# Antibody side chains against a Delftia DNA-binding domain

The target is Replication region DNA-binding N-term, from Delftia.

Target sequence: MSRPDELSKQQEEASQKNDESIIEAFKKLEAEVGPGRRLPTVETVASMSGVARNTVRNRDWALKRLKHIKEAYKAARVGKDIAAGAESQPTPAQLVTALQEQVDGLLRQNAMLYEEVLYLRKLVATKDLELDELRSSRELSGNVRYLR

Starting antibody Fv, with heavy chain (HC) and light chain (LC) each numbered sequentially: VH: QVQLQQSDAELVKPGASVKISCKASGYTFTSYPMHWAKQKPEQGLEWIGYINPLNGLTKYNEKFKGKATLTADKSSSTAYMQLNSLTSEDSAVYFCKRFDPDHWGQGTTLTVSS VL: DIQMTQSPASLSVSVGETVTITCRASENIDDDLAWYQQKQGKSPQLLVYAADILGDGVPSRFSGSGSGTQYSLKINSLQSEDFGSYYCQHENSSRSTFGGGTRLEIK

The two are predicted to dock like this:
């Protein structure tokens, strides 16, 4: 197994670091669903990640995850409307409709978590390949020199 | 509860200056930029600029550079907008606004009489 | 900077009708767009933020949509309290611009 090219390895490491930073930003943003402190936008994710807007925009998985966060914000609002509506004594039909909308919002939020699992599995696979490459490189280089 | 209380309406002569205040309460003043907007009667809203109360950093709409000066006093949690060399074109309602979530002041009516 | 083109400038409609107001940005604004309602003599009130998220307490007959450079506010089953002026706004950490506004009047 040949050693990777230094330029190619540097480019891959930078891209993976960007992915990790963007994922951490998404985790923080997802944890804040409903408070309204942070806007679920490309600008917000880029700012939280320390990357350019184009870096976020060029990743389809990031745009899809951002859309799912927006759906979670919408679901959280539906739940808040149900609580406010309780003071006005809504009809059973109105309650069913509001709860169905909340369930739909939670299902969309659940899909967001599934997308994160898929990304993390890809990241683990990438790290496993990196480890295998390092192990093979160490075996091909022979034993480490004796150092004292 | 977040509240932005603006100073009272002003009636001033052309050529004068005026300083409009916006006192913030119910949140950490230095954590949110304060924005200002202008609205002439029967016209739309125009963004003037913002100030970051923590460090005094400002950004202005090019149209209002030289006309408006934004400042903030951390100790009183109050933002200020000074308007210079007033003309009848400066007659408007001026709003302060905090971003995220949005909170608006009640507006300050400025009338520049000829 | 960014130009925001809002249309129509005014609209005369009846209670119960559906209204759509549009806002076009001169470049991609990545859903950094809000919609406001303003009654005469009052401060603007947030309706929609992040292009399509309803603000707290806003009736569900309001909805936002769009992406990139094209955005819309839709009002279904217009109510008498919905007449007034509407504005879009692009705002982020470095810039802010209002659309020209739409006056919504009773036919």
């Amino acid at each position: 197994m040949s050693r990777p090219d230094e330029l190619s390895k540097q480019q891959e490491e930078a891209s993976q670091k960007n992915d990790e930073s963007i994922i951490e930003a998404f985790k923080k943003l997802e944890a804040e669903v409903g408070p309204g402190r942070r806007l679920p936008t490309v600008e917000t994710v880029a700012s939280m990640s320390g990357v350019a807007r184009n870096t976020v925009r060029n990743r389809d998985w990031a745009l899809k995850r951002l859309k799912h966060i927006k759906e979670a914000y919408k679901a959280a609002r539906v739940g808040k409307d149900i609580a406010a509506g309780a003071e006005s004594q809504p009809t059973p039909a109105q309650l069913v409709t509001a709860l169905q909308e909340q369930v739909d919002g939670l299902l969309r939020q659940n899909a967001m978590l599934y997308e994160e699992v898929l990304y993390l599995r890809k990241l683990v696979a990438t790290k496993d390949l990196e480890l295998d490459e390092l192990r093979s490189s160490r075996e091909l280089s022979g034993n480490v020199r004796y150092l004292r | 509860q977040v509240q932005l209380q603006q100073s009272d309406a002003e009636l001033v002569k052309p050529g004068a200056s005026v300083k409009i205040s916006c006192k913030a309460s119910g949140y950490t003043f230095t954590s949110y930029p304060m924005h200002w907007a202008k609205q002439k009667p029967e016209q739309g809203l125009e963004w003037i600029g913002y100030i970051n109360p923590l460090n005094g950093l400002t950004k202005y709409n090019e149209k209002f550079k030289g006309k408006a000066t934004l400042t903030a006093d951390k100790s009183s949690s109050t933002a200020y907008m000074q308007l210079n060399s007033l003309t009848s074109e400066d007659s408007a309602v001026y709003f302060c606004k905090r971003f995220d979530p949005d909170h608006w002041g009640q507006g300050t009516t400025l009338t520049v009489s000829s | 900077d960014i130009q925001m083109t809002q249309s129509p400038a005014s609209l005369s409609v009846s209670v119960g009708e559906t209204v759509t107001i549009t806002c076009r940005a001169s470049e991609n604004i990545d859903d950094d767009l809000a919609w406001y309602q303003q009654k005469q003599g009052k401060s603007p009130q947030l309706l929609v933020y992040a292009a399509d998220i309803l603000g707290d307490g806003v009736p569900s007959r309001f909805s936002g949509s769009g992406s990139g450079t094209q955005y819309s506010l839709k009002i279904n089953s217009l109510q008498s309290e919905d007449f007034g002026s509407y504005y879009c706004q692009h705002e982020n950490s470095s810039r802010s611009t209002f659309g020209g506004g739409t006056r919504l009047e009773i036919k």

All structures and effects on binding described here are computed predictions, not measurements.

## CDR-H3 and the target's G36–T41 loop

Round 1 pairs HC F99→W in CDR-H3 with LC D32→N in CDR-L1, and predicted binding is essentially unchanged. The larger tryptophan only grazes target L39, against which the phenylalanine rests. The asparagine keeps the hydrogen bond to target T41 and removes a negative charge near target E43. A small loss and a small gain may cancel, and the starting design remains the current lead.

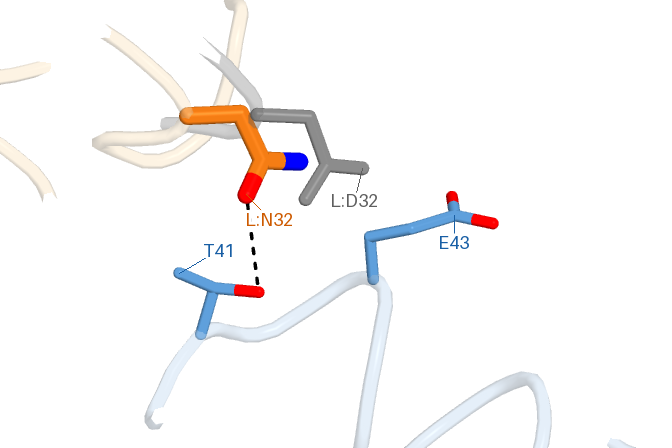
LC D32→N beside target T41 and E43, with the old side chain gray, the new one orange and target residues blue. Only one of the repeated predictions is pictured each time, with dashes for its possible hydrogen bonds; a bond that most other predictions lack is treated as absent in the text.

Round 2 makes two CDR-H3 swaps, HC D100→M and P101→V, which together are expected to help. Where the aspartate leans on target L39, the methionine lies along target R38, T44 and S47 and forms a backbone-to-backbone hydrogen bond with L39. The valine covers target G36 and R38, whereas the proline hardly reaches G36. Nonpolar side chains probably suit this patch because they can nestle against it without burying a charge. Elsewhere, HC Y32 meets target R38 and LC E27 gains a salt bridge to target R53, while LC A50 and D52 let go of target K70. Both swaps enter the current lead.

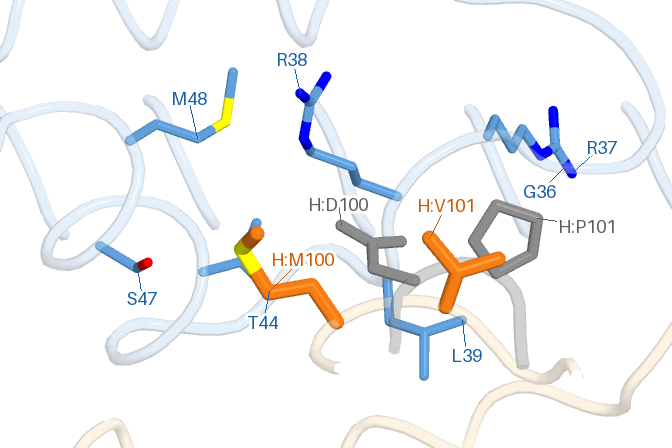
HC D100→M and P101→V near target G36–L39, T44, S47 and M48, with the old binder laid onto the new pose.

## The light chain along the target's helices

In round 3, the CDR-L1 swaps LC N28→Y and D30→G make predicted binding much weaker. In the current lead, N28 only brushes target R53 and R57, but D30 forms salt bridges with both and touches target V42. The variant cannot be placed reliably, so its contacts are unknown. Glycine cannot make those bridges, though the bulky tyrosine may share the blame. Neither swap is kept.

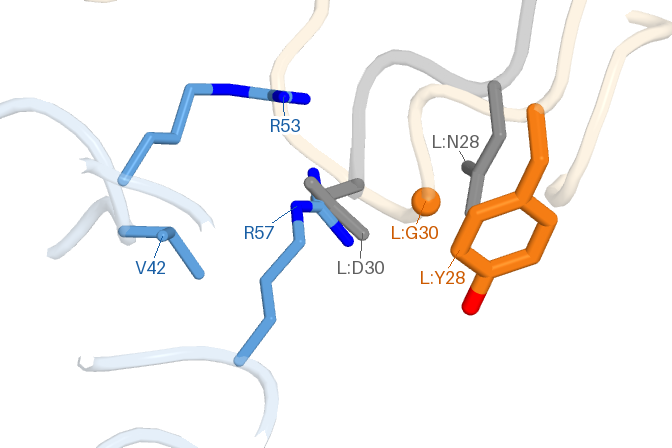
LC D30→G and N28→Y with target V42, R53 and R57.

Round 4 combines HC S31→D in CDR-H1 with LC D32→E, and is expected to hurt. HC S31 is at the fringe of target R38, and the aspartate finds no lasting partner. LC D32 now hydrogen-bonds to the backbone of target V42 and E43. Glutamate, one carbon longer, reaches target R53 for a salt bridge but loses those bonds and stays near the like charge of E43. HC M100 also loses its backbone bond to target L39. The new bridge apparently does not make up for these losses, and the current lead stands.

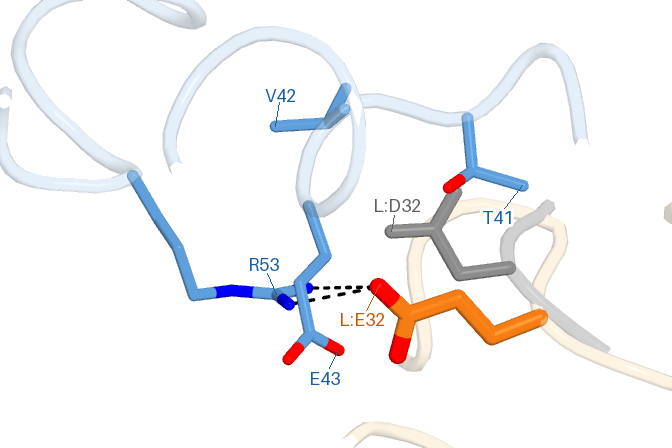
LC D32→E among target T41, V42, E43 and R53.

Round 5 tries LC Y49→M in the framework and A50→I in CDR-L2. Predicted binding is weaker, and both are dropped. The tyrosine ring spans target L39, P40 and Y73, while methionine misses P40. Isoleucine presses against target L39, P40, T41 and K70, much more than alanine does. Yet LC D30 loses its bridge to target R53, and LC D32 its bond to the target V42 backbone. Extra bulk here may nudge CDR-L1 out of position.

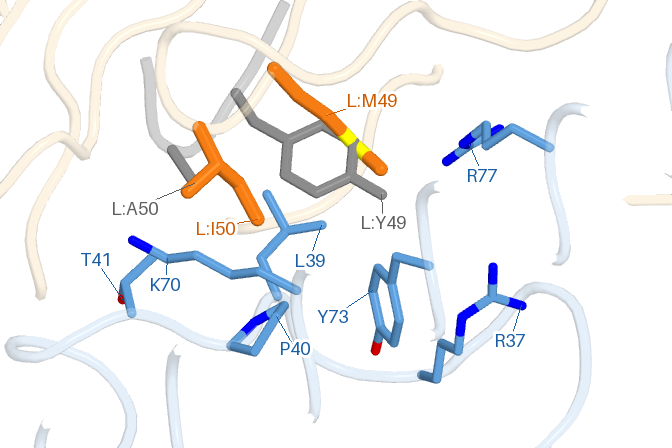
LC Y49→M and A50→I with target R37, L39, P40, T41, K70, Y73 and R77.

## The heavy-chain loops around target R38

Round 6 brings HC V101→Q together with LC H90→Y in CDR-L3, a pair that is expected to hurt. Glutamine hydrogen-bonds to the backbone of target G36 and R37 but gives up the valine's contact with R38. The tyrosine bonds to target E43 and R53, where the histidine only skims R53. The added bonds may not repay the cost of taking polar groups out of water, although the contacts do not settle this. The current lead is retained.

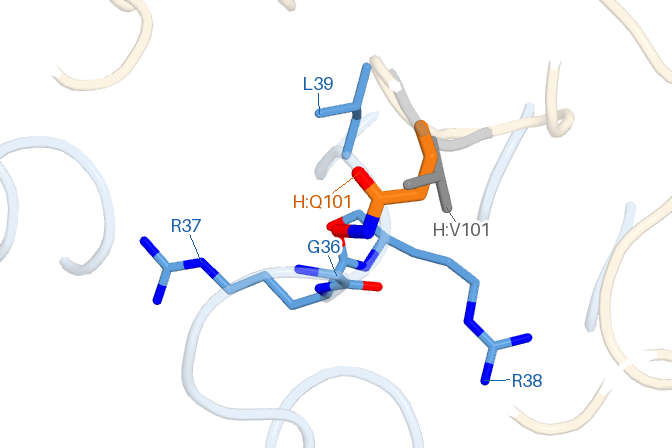
HC V101→Q beside target G36, R37, R38 and L39.

With HC Y32→L in CDR-H1 and HC D102→Y in CDR-H3, round 7 leaves predicted binding about level. Leucine loses the ring's contact with target R38, and position 102 stays peripheral with either side chain. LC A50 and D52 regain their bonds to target K70, which may offset the loss. Neither swap is carried forward.

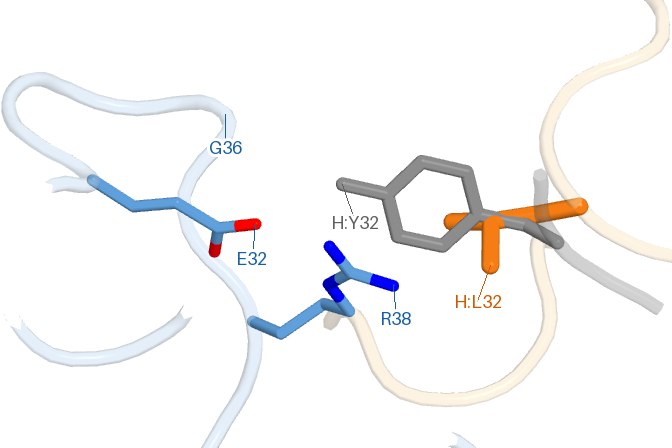
HC Y32→L near target E32, G36 and R38.

Predicted binding is weaker after round 8's swaps, HC M100→Q and LC L54→D in CDR-L2. Glutamine touches target L39 and hydrogen-bonds to T44, but lacks the methionine's broad contact and its backbone bond to L39. HC V101 also slips off target R38. At LC 54, aspartate sits against target R77 as leucine does, without forming a salt bridge. The looser fit of CDR-H3 is a plausible cause, and both swaps are discarded.

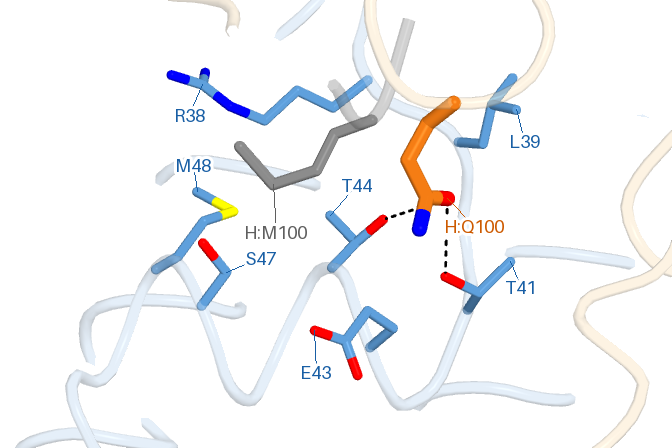
HC M100→Q with target R38, L39, T41, E43, T44, S47 and M48.

## The rim of the interface

Round 9 introduces LC D30→W and LC G55→Y in CDR-L2, and is expected to hurt. Tryptophan rests on target R57 but cannot replace the salt bridges to R53 and R57, and LC E27 loses its bridge to R53 too. Position 55 bonds to target R77 through its backbone both before and after. The lost charge pairing is therefore the likelier cause, and the current lead holds.

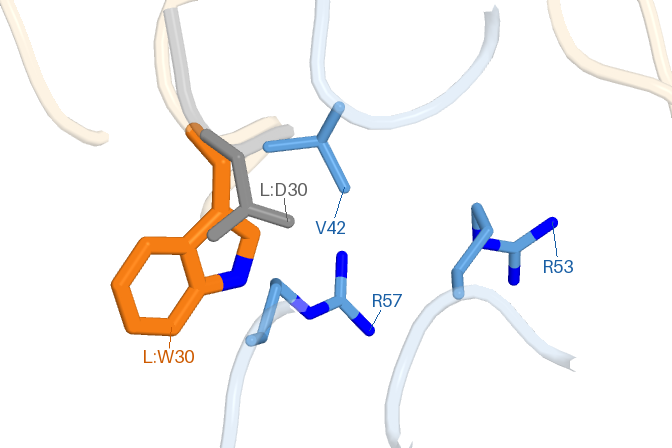
LC D30→W facing target V42, R53 and R57.

In round 10, HC Y32→F and LC N92→S in CDR-L3 make predicted binding stronger. Phenylalanine keeps a ring against target R38, so the tyrosine hydroxyl seems dispensable. The smaller serine touches target E43 just as the asparagine does. HC M100 loses its contact with target S47, and nothing in the contacts explains the gain. Both swaps join the current lead.

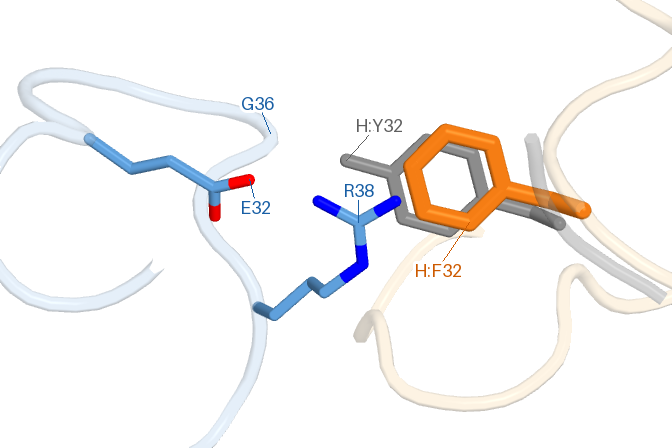
HC Y32→F near target E32, G36 and R38.

Round 11 makes LC I29→L in CDR-L1 and LC D52→N in CDR-L2, and the pair is expected to help. Position 29 stays at the margin of target R53, but neighboring LC N28 gains a backbone hydrogen bond to that arginine. Asparagine 52 trades a salt bridge with target K74 for a hydrogen bond, and LC D31 loses its bridge to target K70. These lysine bridges appear expendable, and leucine may seat CDR-L1 better, though the two effects cannot be separated. This variant becomes the current lead.

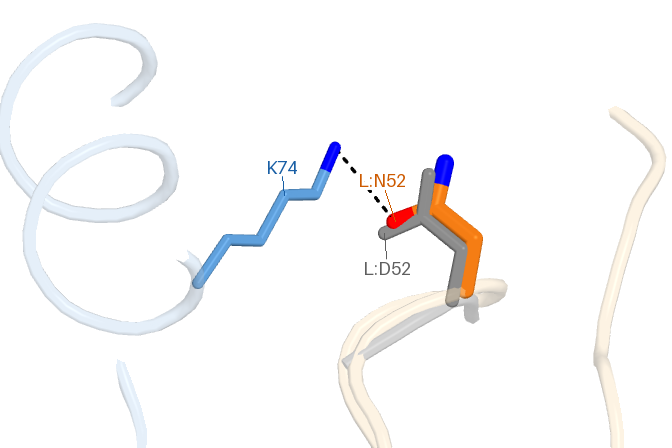
LC D52→N beside target K74.

## CDR-L1 and target V42, E43, R53 and R57

Round 12 pairs HC V101→I with LC D30→W, and predicted binding is far weaker. No dependable pose emerges. Tryptophan again removes the charge that pairs with target R53 and R57, while isoleucine adds bulk where valine meets target G36 and R38. The setback is larger than in round 9, but both the accompanying swap and the current lead differ, so its source is uncertain. Neither swap stays.

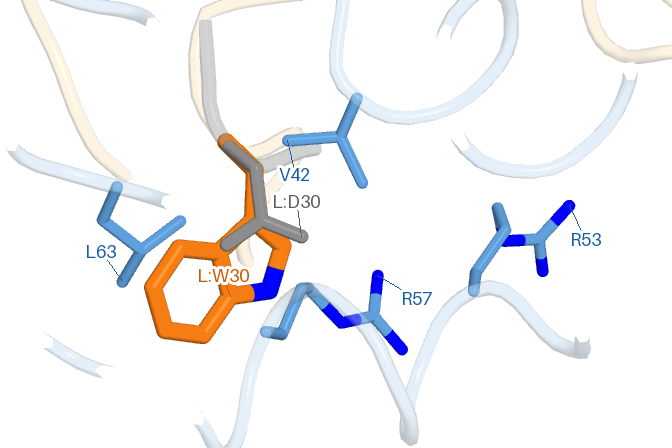
LC D30→W with target V42, R53, R57 and L63.

The CDR-L1 swaps of round 13, LC E27→Y and D32→S, are expected to hurt badly. Tyrosine forfeits the salt bridge to target R53. Serine is probably too short to do the aspartate's job of lying against target T41, V42 and E43 and bonding to the backbone of the last two. Backbone NH groups near the start of a helix often welcome a carboxylate, which could explain why D32 fits despite the charge on E43. The current lead is unchanged.

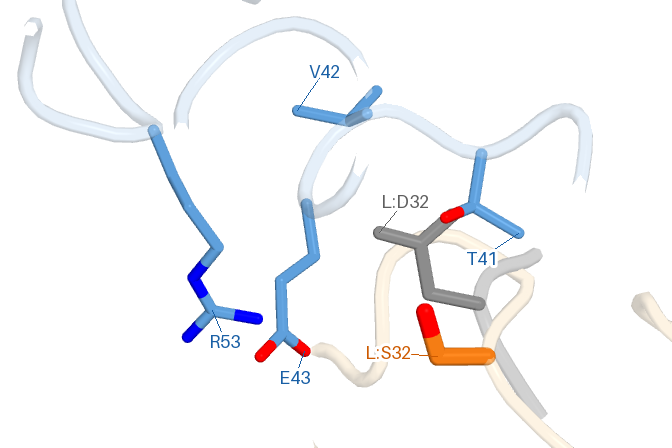
LC D32→S among target T41, V42, E43 and R53.

Round 14 tests HC F99→Y with LC D30→Y, and predicted binding falls sharply. HC F99, which by now rests on target S47, gives way to a tyrosine that hydrogen-bonds to target E43. At LC 30, the ring touches target R57 but both salt bridges vanish, as do the bonds from LC E27 and N28 to target R53. The pair is rejected, and again a ring seems a poor substitute for this aspartate.

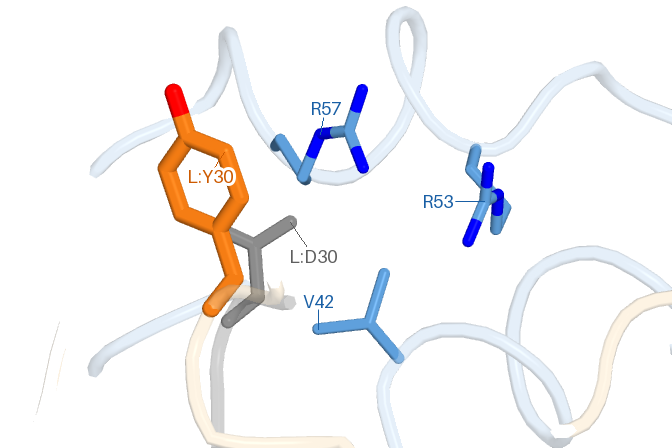
LC D30→Y facing target V42, R53 and R57.

In round 15, LC D32→L and LC E91→H in CDR-L3 are expected to hurt greatly, and are set aside. The modelled pose is too uncertain to read. Leucine resembles aspartate in shape but cannot accept hydrogen bonds from the backbone of target V42 and E43, which is one likely reason. E91 has only slight contact with target E43, though an indirect role is possible.

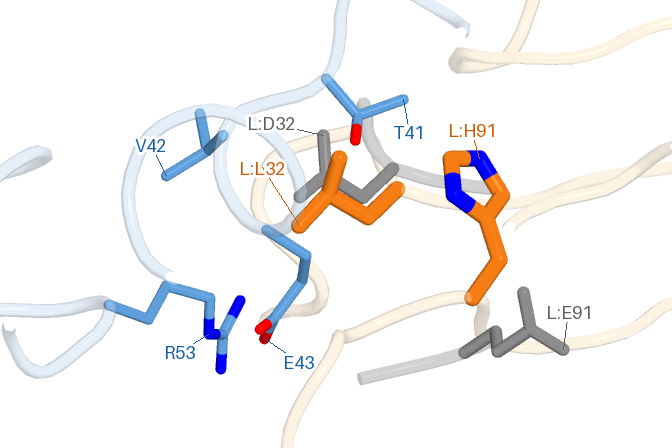
LC D32→L and E91→H near target T41, V42, E43 and R53, with the variant laid onto the earlier design's pose.

Round 16 combines HC D102→G with LC N28→Y, giving much weaker predicted binding. HC 102 remains at the edge of target L39, while tyrosine 28 loses the backbone bond to target R53. HC V101 also leaves target R38, and LC H90 leaves target E43. Glycine may loosen CDR-H3, or the tyrosine, also present in round 3, may disturb CDR-L1. Neither is adopted.

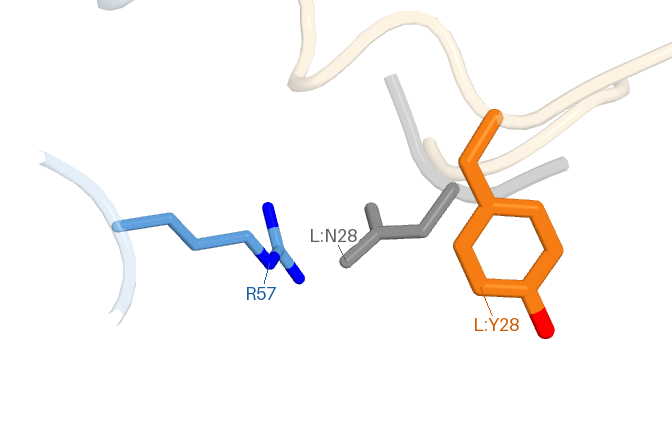
LC N28→Y near target R57.

## The whole interface

The best design is the lead from round 11, carrying HC Y32→F, D100→M and P101→V with LC I29→L, D52→N and N92→S. Its predicted binding is far stronger than that of the starting design, and confidence in its modelled interface is moderate.

Final sequence: VH: QVQLQQSDAELVKPGASVKISCKASGYTFTSFPMHWAKQKPEQGLEWIGYINPLNGLTKYNEKFKGKATLTADKSSSTAYMQLNSLTSEDSAVYFCKRFMVDHWGQGTTLTVSS VL: DIQMTQSPASLSVSVGETVTITCRASENLDDDLAWYQQKQGKSPQLLVYAANILGDGVPSRFSGSGSGTQYSLKINSLQSEDFGSYYCQHESSSRSTFGGGTRLEIK

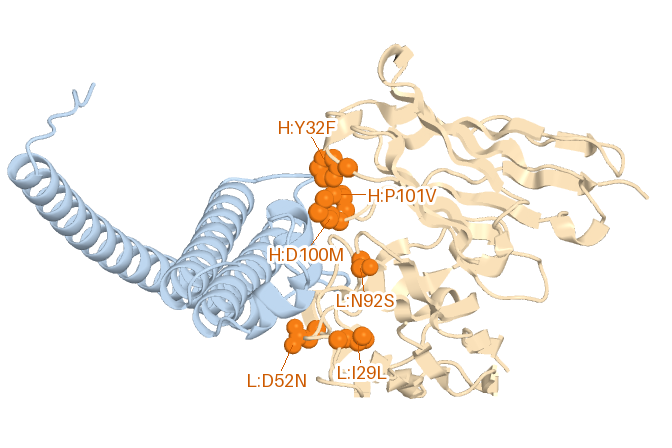
The final complex, with the target pale blue, the binder pale orange and side chains that differ from the start as orange spheres.

Because swaps come in pairs, preferences at single positions are inferences. Against the target's G36–L39 stretch, the predictions favor nonpolar side chains: methionine at HC 100, valine at HC 101 and phenylalanine at HC 32. Against target R53 and R57, they favor negative charge, above all aspartate at LC 30, supported by glutamate at LC 27. The target's V42 and E43 backbone suits a short hydrogen-bond acceptor at LC 32, where aspartate is retained and asparagine appears tolerated.

The best model also keeps the LC Y49 ring over target L39, P40 and Y73, backbone bonds from LC G55 and V58 to target R77, and a bridge from LC D56 to target K80. A neutral amide at LC 52 seems enough for target K74. The predictions argue against aromatic rings at LC 27, 28 or 30, against glutamate, serine or leucine at LC 32, and against glutamine at HC 100 or 101. They also discourage adding contacts at the expense of CDR-L1's salt bridges and backbone bonds.